The target is the IIA component of a glucose-subfamily PTS system from Bacillales.

Target sequence: MGFLSKLFGKKEEQVQELVLNSYMKGKVVDITEVPDPVFAQKMMGDGFAIIPEEGKLVSPVAGEIIQVFPTKHAFGIKSGEVEILIHVGLETVAMKGEGFDVAVSAGDRVEVGQTLLTYDLELVKEKAKDIITPCVVTNMDAVANIEVLKLNETVDFLQEVAKVKLK

Starting binder sequence: DEERRRFAELLREYLRERYRRTTNPFQRRILRYFIRRLEEFMDSGDDPDLMGVPAIRLVEYLRSFFPDFEDDDALSRELFELYERVRQ

Predicted complex (target, then binder):
Amino acid sequence: MGFLSKLFGKKEEQVQELVLNSYMKGKVVDITEVPDPVFAQKMMGDGFAIIPEEGKLVSPVAGEIIQVFPTKHAFGIKSGEVEILIHVGLETVAMKGEGFDVAVSAGDRVEVGQTLLTYDLELVKEKAKDIITPCVVTNMDAVANIEVLKLNETVDFLQEVAKVKLK
Amino acid sequence: DEERRRFAELLREYLRERYRRTTNPFQRRILRYFIRRLEEFMDSGDDPDLMGVPAIRLVEYLRSFFPDFEDDDALSRELFELYERVRQ
């Protein structure tokens, strides 16, 4: 990384940008379209959401699992200085983990695309408010902006969906 | 209205107290974010429906994040009693 990186790295000044990859197969939508004012008004942070096609959540980044919520519906991930919350469905806290099979624990290191959760998507459709799954950066003080690259597109796993530029 | 503004003020005080007590840097960061967002809503003025609705949802999400969010202290109890009155 040393000498050659400096010669060719004029376009890469240190790690100031984090790519968020698709954490689900499905349609990428603007965070403001989430039918829950807390997400749509960015009270938990800025980001985007995916309307999933199947009940599988993977990590959008390489990093550390910093929380698996007790009801298994939400995950905190830290990658560098960026902290991310992924909230599976809406009002899924009331399901108390039914149908959710968690593959990670707090403290685990994860890679992009590593499975965090498999769950019963049909059960969420039946019992929760919505299957739409927001992904937000919770420490916006560290962030200059977030650019969503694949808005209104249907994505598979491991596709670049957004870029988080650090301050 | 007046009750929703009072709820927002109590929630801010509760979140600040939890922020001071927790030793988990993560919980501190998330609490700091919620405090800042709540203060932004409070500073935006006289939209009590907006302030009430987001604040109620924040409590629900905090309860799922912190299993002991409704702990025994008097402020916590007062907050959730007021929450029950304004959640309709």

All structures and effects described here are computed predictions, not experimental measurements.

## Candidate 1: Arg29Tyr/Arg57Phe/Phe65Gly

With Arg29Tyr/Arg57Phe/Phe65Gly, the binder is predicted to bind less tightly than the starting design, which remains the baseline. There, binder Arg29 forms a salt bridge with target Glu83, while binder Arg57 and Phe65 rest against target Val38 and Phe69, respectively. Removing a charge pair and an aromatic contact could both be costly, but the mutant cannot be placed reliably and no single mutation can be blamed.

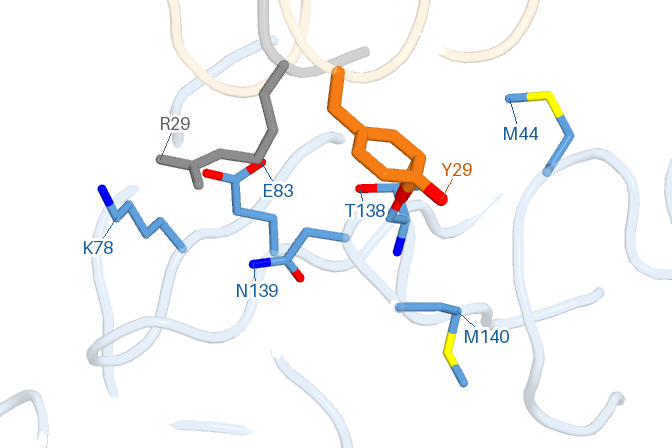
Arg29Tyr, with the old side chain in gray, the new one in orange and target residues, including Lys78, Glu83 and Asn139, in blue. Only one of the repeated predictions is pictured each time, with dashes for its possible hydrogen bonds; the text goes by what most predictions agree on, which may be fewer bonds.

## Candidate 2: Glu60Asp

Glu60Asp: predicted binding holds steady versus the baseline. Neither acid makes a lasting contact with the target, so shortening this helix 3 side chain probably matters little, although binder Leu50 now meets target Gln41. The mutation is not kept.

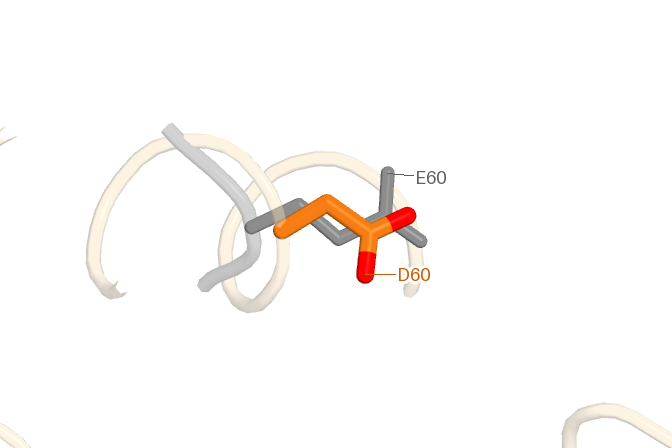
Glu60Asp, with no target residue near enough to be drawn.

## Candidate 3: Phe34Met

Incorporating Phe34Met is expected to boost affinity. Both side chains reach from helix 2 to target Met44, but flexible methionine may let the helix settle more comfortably. Binder Phe26 gains contact with target Ile84 and Thr138, and binder Ile30 also reaches that threonine. These gains apparently outweigh losses elsewhere, including the hydrogen bond from binder Tyr33 to the backbone of target Lys42. This candidate becomes the baseline.

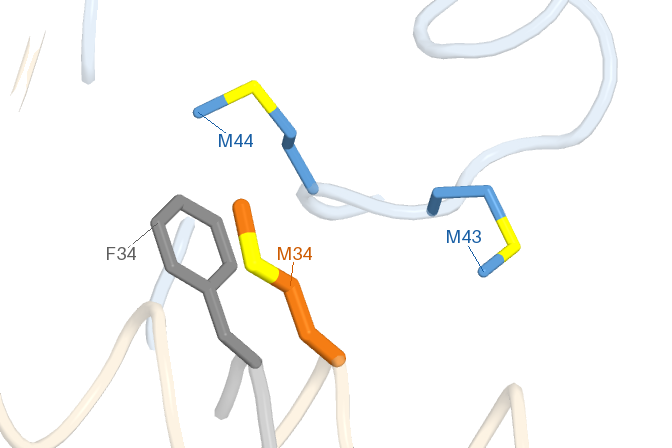
Phe34Met beside target Met43 and Met44.

## Candidate 4: Phe26Trp/Arg37Leu/Arg57Tyr

With Phe26Trp/Arg37Leu/Arg57Tyr, the binder is predicted to bind far less tightly. In the baseline, binder Phe26 lies against a largely nonpolar patch around target Ile66, Phe69 and Leu85. Binder Arg37 hydrogen-bonds to the backbone of target Gln41, and binder Arg57 pairs with target Asp36 and Glu91. Losing the arginines' polar contacts is a plausible cause, but no dependable model of the complex emerges. The baseline stands.

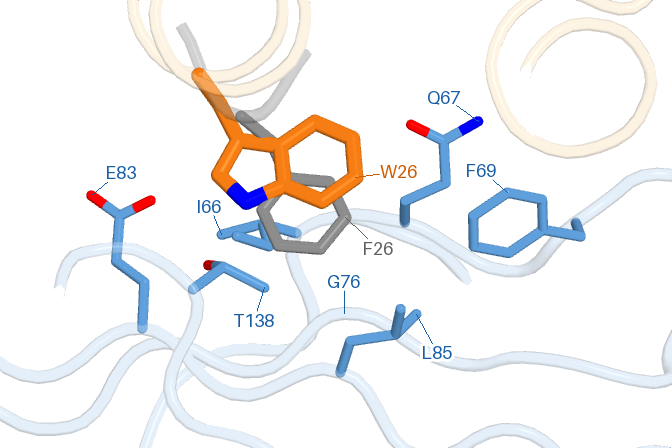
Phe26Trp among target Ile66, Gln67, Phe69, Leu85 and Thr138.

## Candidate 5: Leu38Glu

Leu38Glu: predicted binding deteriorates, and the mutation is dropped. The leucine only grazes target Met43, and glutamate finds no stable partner. Binder Arg36 also loses its salt bridge to target Asp141, and binder Arg37 its hydrogen bond to target Gln41, suggesting that the new charge disturbs the seating of helix 2.

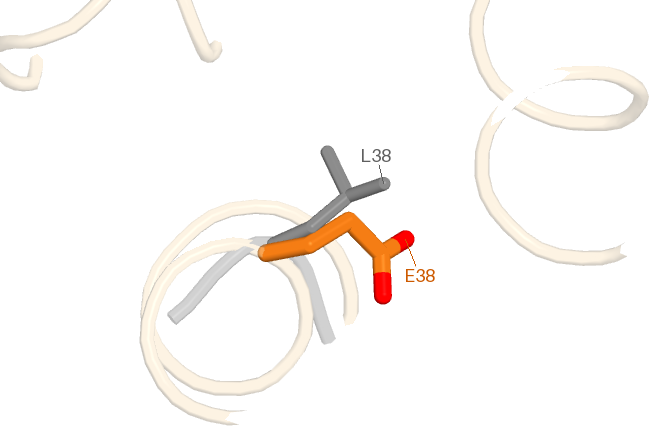
Leu38Glu, with the old binder superimposed on the new pose and no target residue close enough to draw.

## Candidate 6: Arg37Glu

Incorporating Arg37Glu is expected to reduce affinity. Glutamate still leans on target Met43, but it cannot donate a hydrogen bond to the backbone of target Gln41, which may explain the decline. Binder Tyr33 also trades its contacts with target Met43 and Gly45 for target Thr138. The baseline keeps arginine.

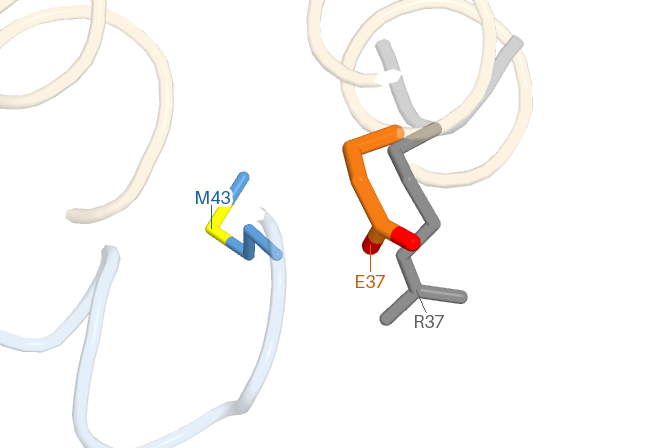
Arg37Glu beside target Met43, with the old binder superimposed on the new pose.

## Candidate 7: Leu58Ile

With Leu58Ile, the binder is predicted to bind about as tightly as before. Leucine sits against target Val38 and Met43, whereas isoleucine merely brushes the valine. The position seems to tolerate looser nonpolar packing, but the mutation is not carried forward.

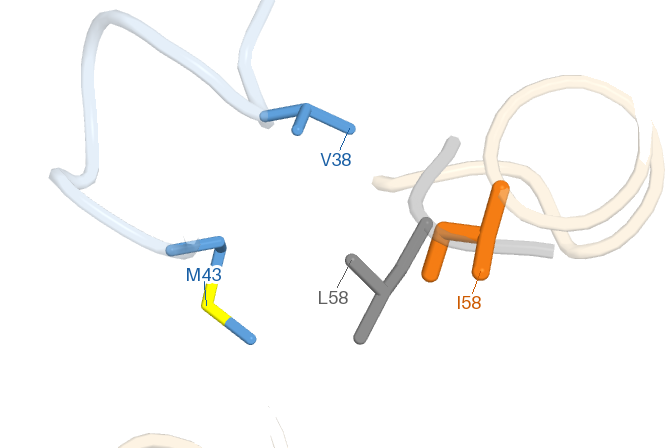
Leu58Ile beside target Val38 and Met43.

## Candidate 8: Pro54Tyr

Pro54Tyr: computed binding weakens versus the baseline, which is retained. Proline, in helix 3, only skims target Val38 and Gln41, while tyrosine reaches target Met43. However, binder Ile30, Met34 and Val53 lose their respective contacts with target Thr138, Met44 and Pro37. The large ring may prop the surfaces apart.

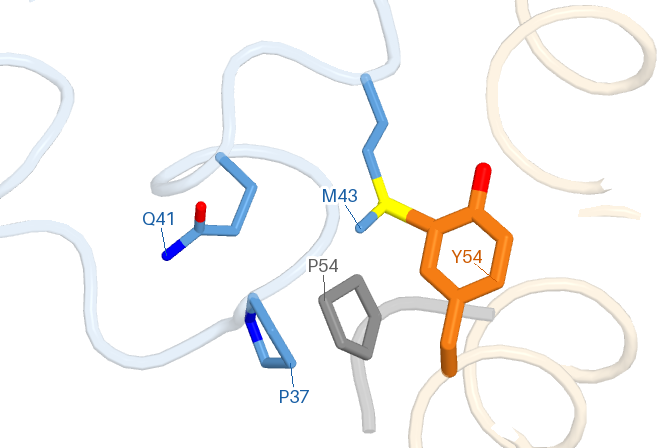
Pro54Tyr near target Pro37, Gln41 and Met43.

## Candidate 9: Ile30Tyr

Incorporating Ile30Tyr is expected to reduce affinity sharply. Isoleucine fits against target Thr138 from helix 2, and the tyrosine variant has no convincing docked arrangement. There may be too little room for a long, rigid ring. Isoleucine stays.

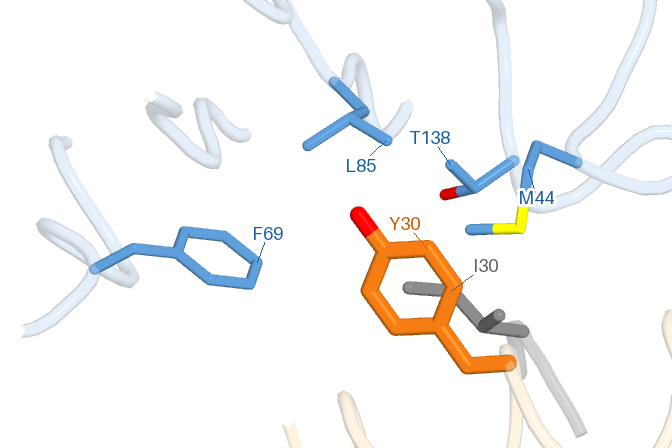
Ile30Tyr near target Met44, Phe69, Leu85 and Thr138.

## Candidate 10: Phe26Trp

With Phe26Trp alone, the binder is predicted to bind more tightly. Tryptophan covers much the same patch as phenylalanine, including target Ile66, Phe69 and Leu85, and adds a hydrogen bond to target Thr138. A broad ring bearing an NH donor seems well suited to this nonpolar surface with polar neighbors. The mutation joins the baseline, and the result suggests that candidate 4 suffers from one or both arginine replacements.

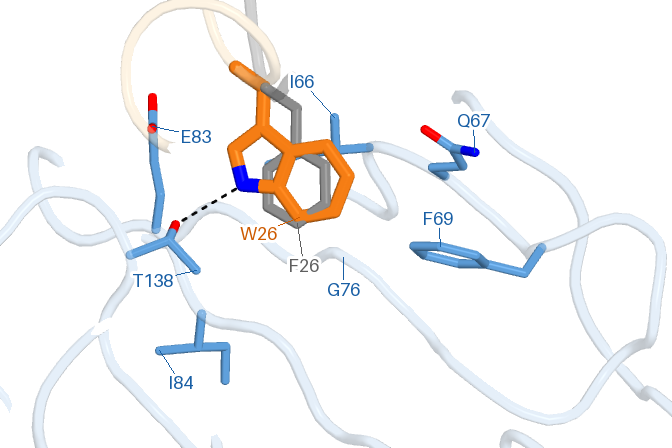
Phe26Trp among target Ile66, Gln67, Phe69, Glu83 and Thr138.

## Candidate 11: Pro54Phe

Pro54Phe: predicted binding deteriorates, and the baseline is unchanged. Proline now contacts both Pro37 and Gln41 of the target, and phenylalanine keeps only the former. Given the similar result with tyrosine, the ring is a likelier obstacle than the hydroxyl group.

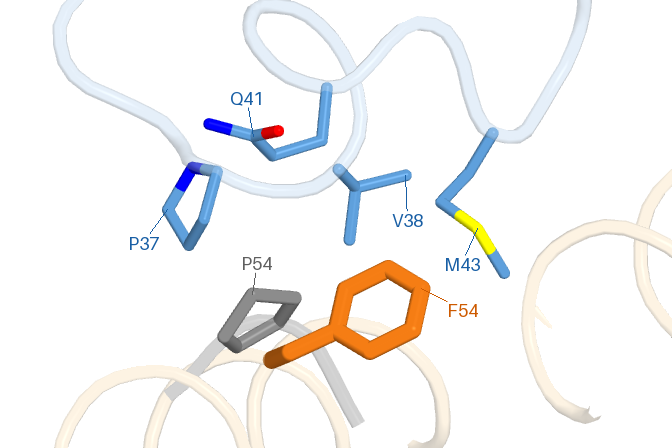
Pro54Phe near target Pro37, Val38, Gln41 and Met43.

## Candidate 12: Pro54Ile

Incorporating Pro54Ile is expected to raise affinity. Isoleucine preserves the contacts with target Pro37 and Gln41 and extends to target Met43, although binder Val53 slips off target Pro37. A compact, branched side chain apparently fills this site better than proline or either aromatic residue. The mutation is carried forward.

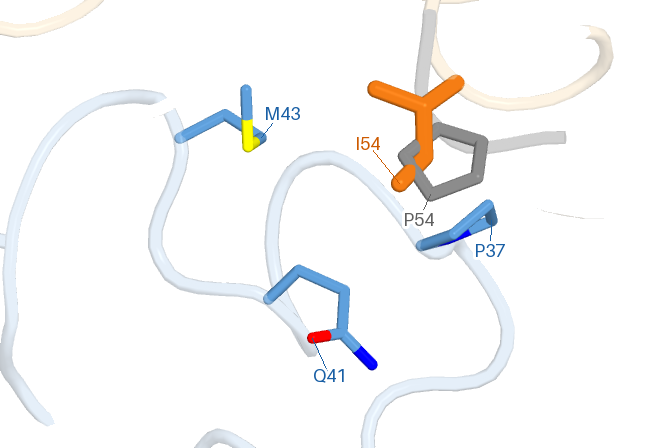
Pro54Ile beside target Pro37, Gln41 and Met43.

## Candidate 13: Arg37Lys/Leu38Ala/Tyr61Trp

With Arg37Lys/Leu38Ala/Tyr61Trp, the binder is predicted to bind much less tightly. Lysine keeps contact with target Met43 but lacks arginine's hydrogen bond to the backbone of target Gln41. Alanine, like leucine, hardly reaches target Met43. Tryptophan still covers target Val38, Phe39 and Met44, but gives up tyrosine's hydrogen bond to target Asp36 and its contact with target His87. The missing hydrogen bonds may be responsible, though their effects cannot be separated. None of the mutations is kept.

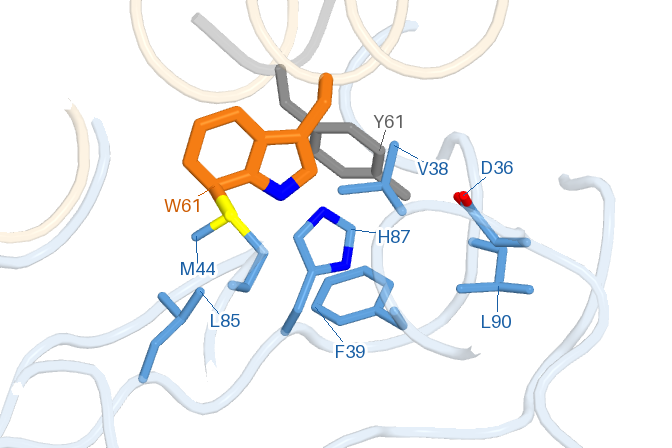
Tyr61Trp among target Asp36, Val38, Phe39, Met44 and His87.

## Candidate 14: Arg37Phe

Arg37Phe: modelled binding falls far below the baseline, so arginine stays. The mutant has no trustworthy placement on the target. Phenylalanine could in principle lie against target Met43, but its ring cannot reproduce the hydrogen bond to target Gln41. As with the other replacements here, arginine's combination of reach and hydrogen bonding seems hard to match.

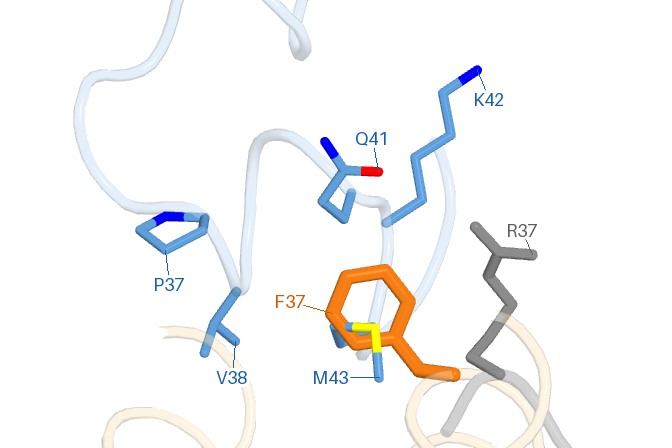
Arg37Phe near target Gln41, Lys42 and Met43, with the variant superimposed on the earlier design's pose.

## Candidate 15: Tyr33Lys/Arg37Glu/Arg57Met

Incorporating Tyr33Lys/Arg37Glu/Arg57Met is expected to lower affinity greatly. The mutations remove the ring covering target Met43, Met44, Gly45 and Met140, the hydrogen bond to target Gln41, and the salt bridges to target Asp36 and Glu91. The new contacts cannot be modelled with confidence. Arg37Glu is unfavorable alone in candidate 6, but the share of the others is unknown. The baseline stands.

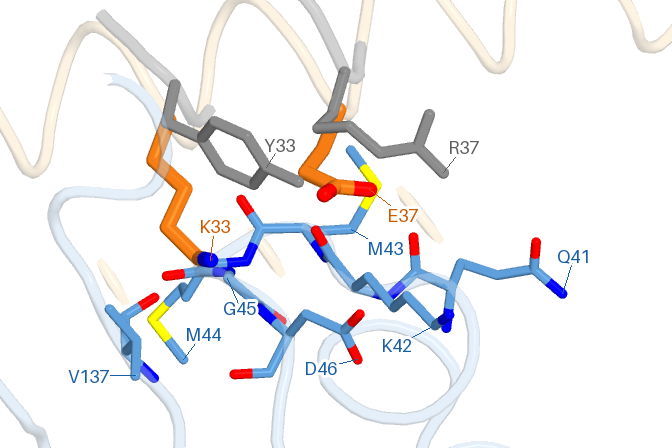
Tyr33Lys/Arg37Glu near target Gln41, Lys42, Met43, Met44 and Gly45, with the variant superimposed on the earlier design's pose.

## Candidate 16: Met34Ile/Arg36Gln/Phe65Met

With Met34Ile/Arg36Gln/Phe65Met, the binder is predicted to bind more tightly. Isoleucine maintains the contact with target Met44, while glutamine gives up the salt bridge to target Asp141. Binder Met65 stays against target Phe69, loses target Met44 and Leu85, and hydrogen-bonds through its own backbone to target Gln67. Binder Arg37 also gains a hydrogen bond to the backbone of target Lys42. A better overall fit may offset the losses, though no single mutation can be credited. All three enter the baseline.

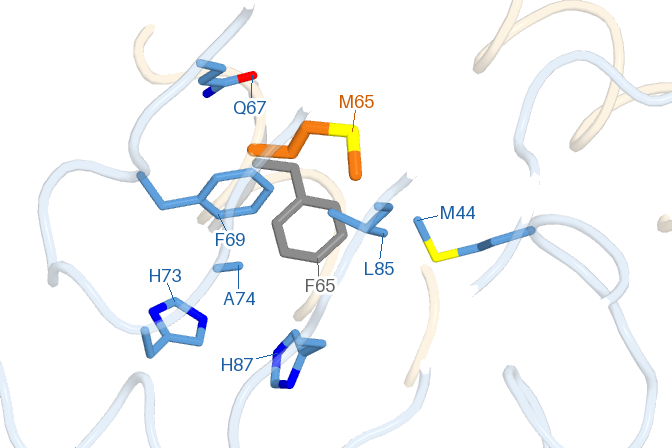
Phe65Met near target Met44, Gln67, Phe69 and Leu85.

## Candidate 17: Trp26Phe/Tyr33Gly/Ala74Pro

Trp26Phe/Tyr33Gly/Ala74Pro: predicted binding deteriorates, and the mutations are discarded. Phenylalanine lacks the hydrogen bond that tryptophan now makes to target Gln67. Glycine leaves only a glancing contact with target Met43 in place of tyrosine's broad coverage. Either loss could explain the result. Binder position 74 has no persistent target contact before or after, although proline could distort helix 4.

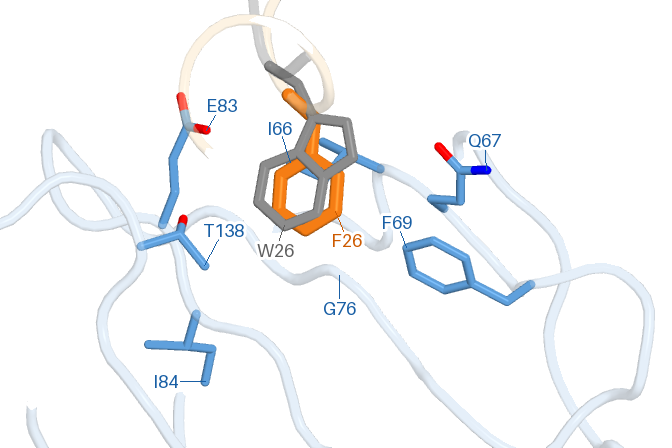
Trp26Phe among target Ile66, Gln67, Phe69, Gly76 and Glu83.

## The design and its target

The best design is candidate 16, predicted to bind far better than the starting binder, with a confidently modelled interface. It carries Phe26Trp/Phe34Ile/Arg36Gln/Pro54Ile/Phe65Met.

Final binder sequence: DEERRRFAELLREYLRERYRRTTNPWQRRILRYIIQRLEEFMDSGDDPDLMGVIAIRLVEYLRSMFPDFEDDDALSRELFELYERVRQ

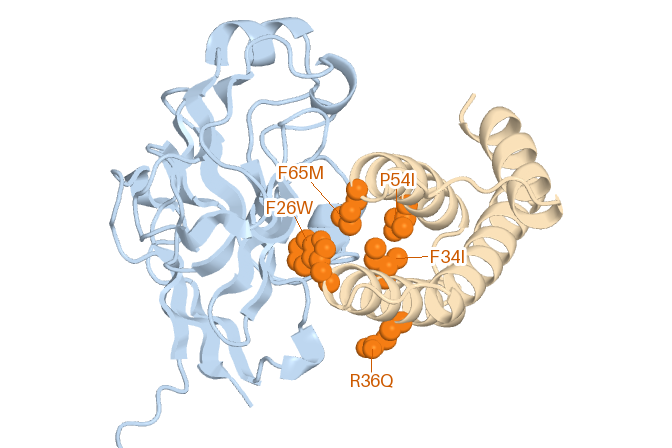
The final complex, with the target in pale blue, the binder in pale orange and side chains that differ from the start as orange spheres.

The predictions favor a binder whose helices 2 and 3 cover the nonpolar surface around target Val38, Met43, Met44 and Phe69 while satisfying nearby polar groups. On helix 2, they favor tryptophan at 26 for packing and hydrogen bonding, and arginine at 37 to reach the target backbone. Nonaromatic hydrophobic side chains suit binder positions 30, 34 and 38, as isoleucine suits 54 on helix 3.

Binder Tyr33 covers the target's methionines, and binder Tyr61 hydrogen-bonds to target Asp36. Binder Arg29 and Arg57 pair with target acids, and binder Met65 meets target Phe69. These all seem worth keeping, although the evidence comes only from combined mutations. Binder positions 58 and 60 tolerate conservative changes, and the salt bridge from position 36 appears dispensable.

The predictions disfavor tyrosine at binder position 30, aromatic rings at 54, glutamate at 38 and every tested replacement of the binder's Arg37.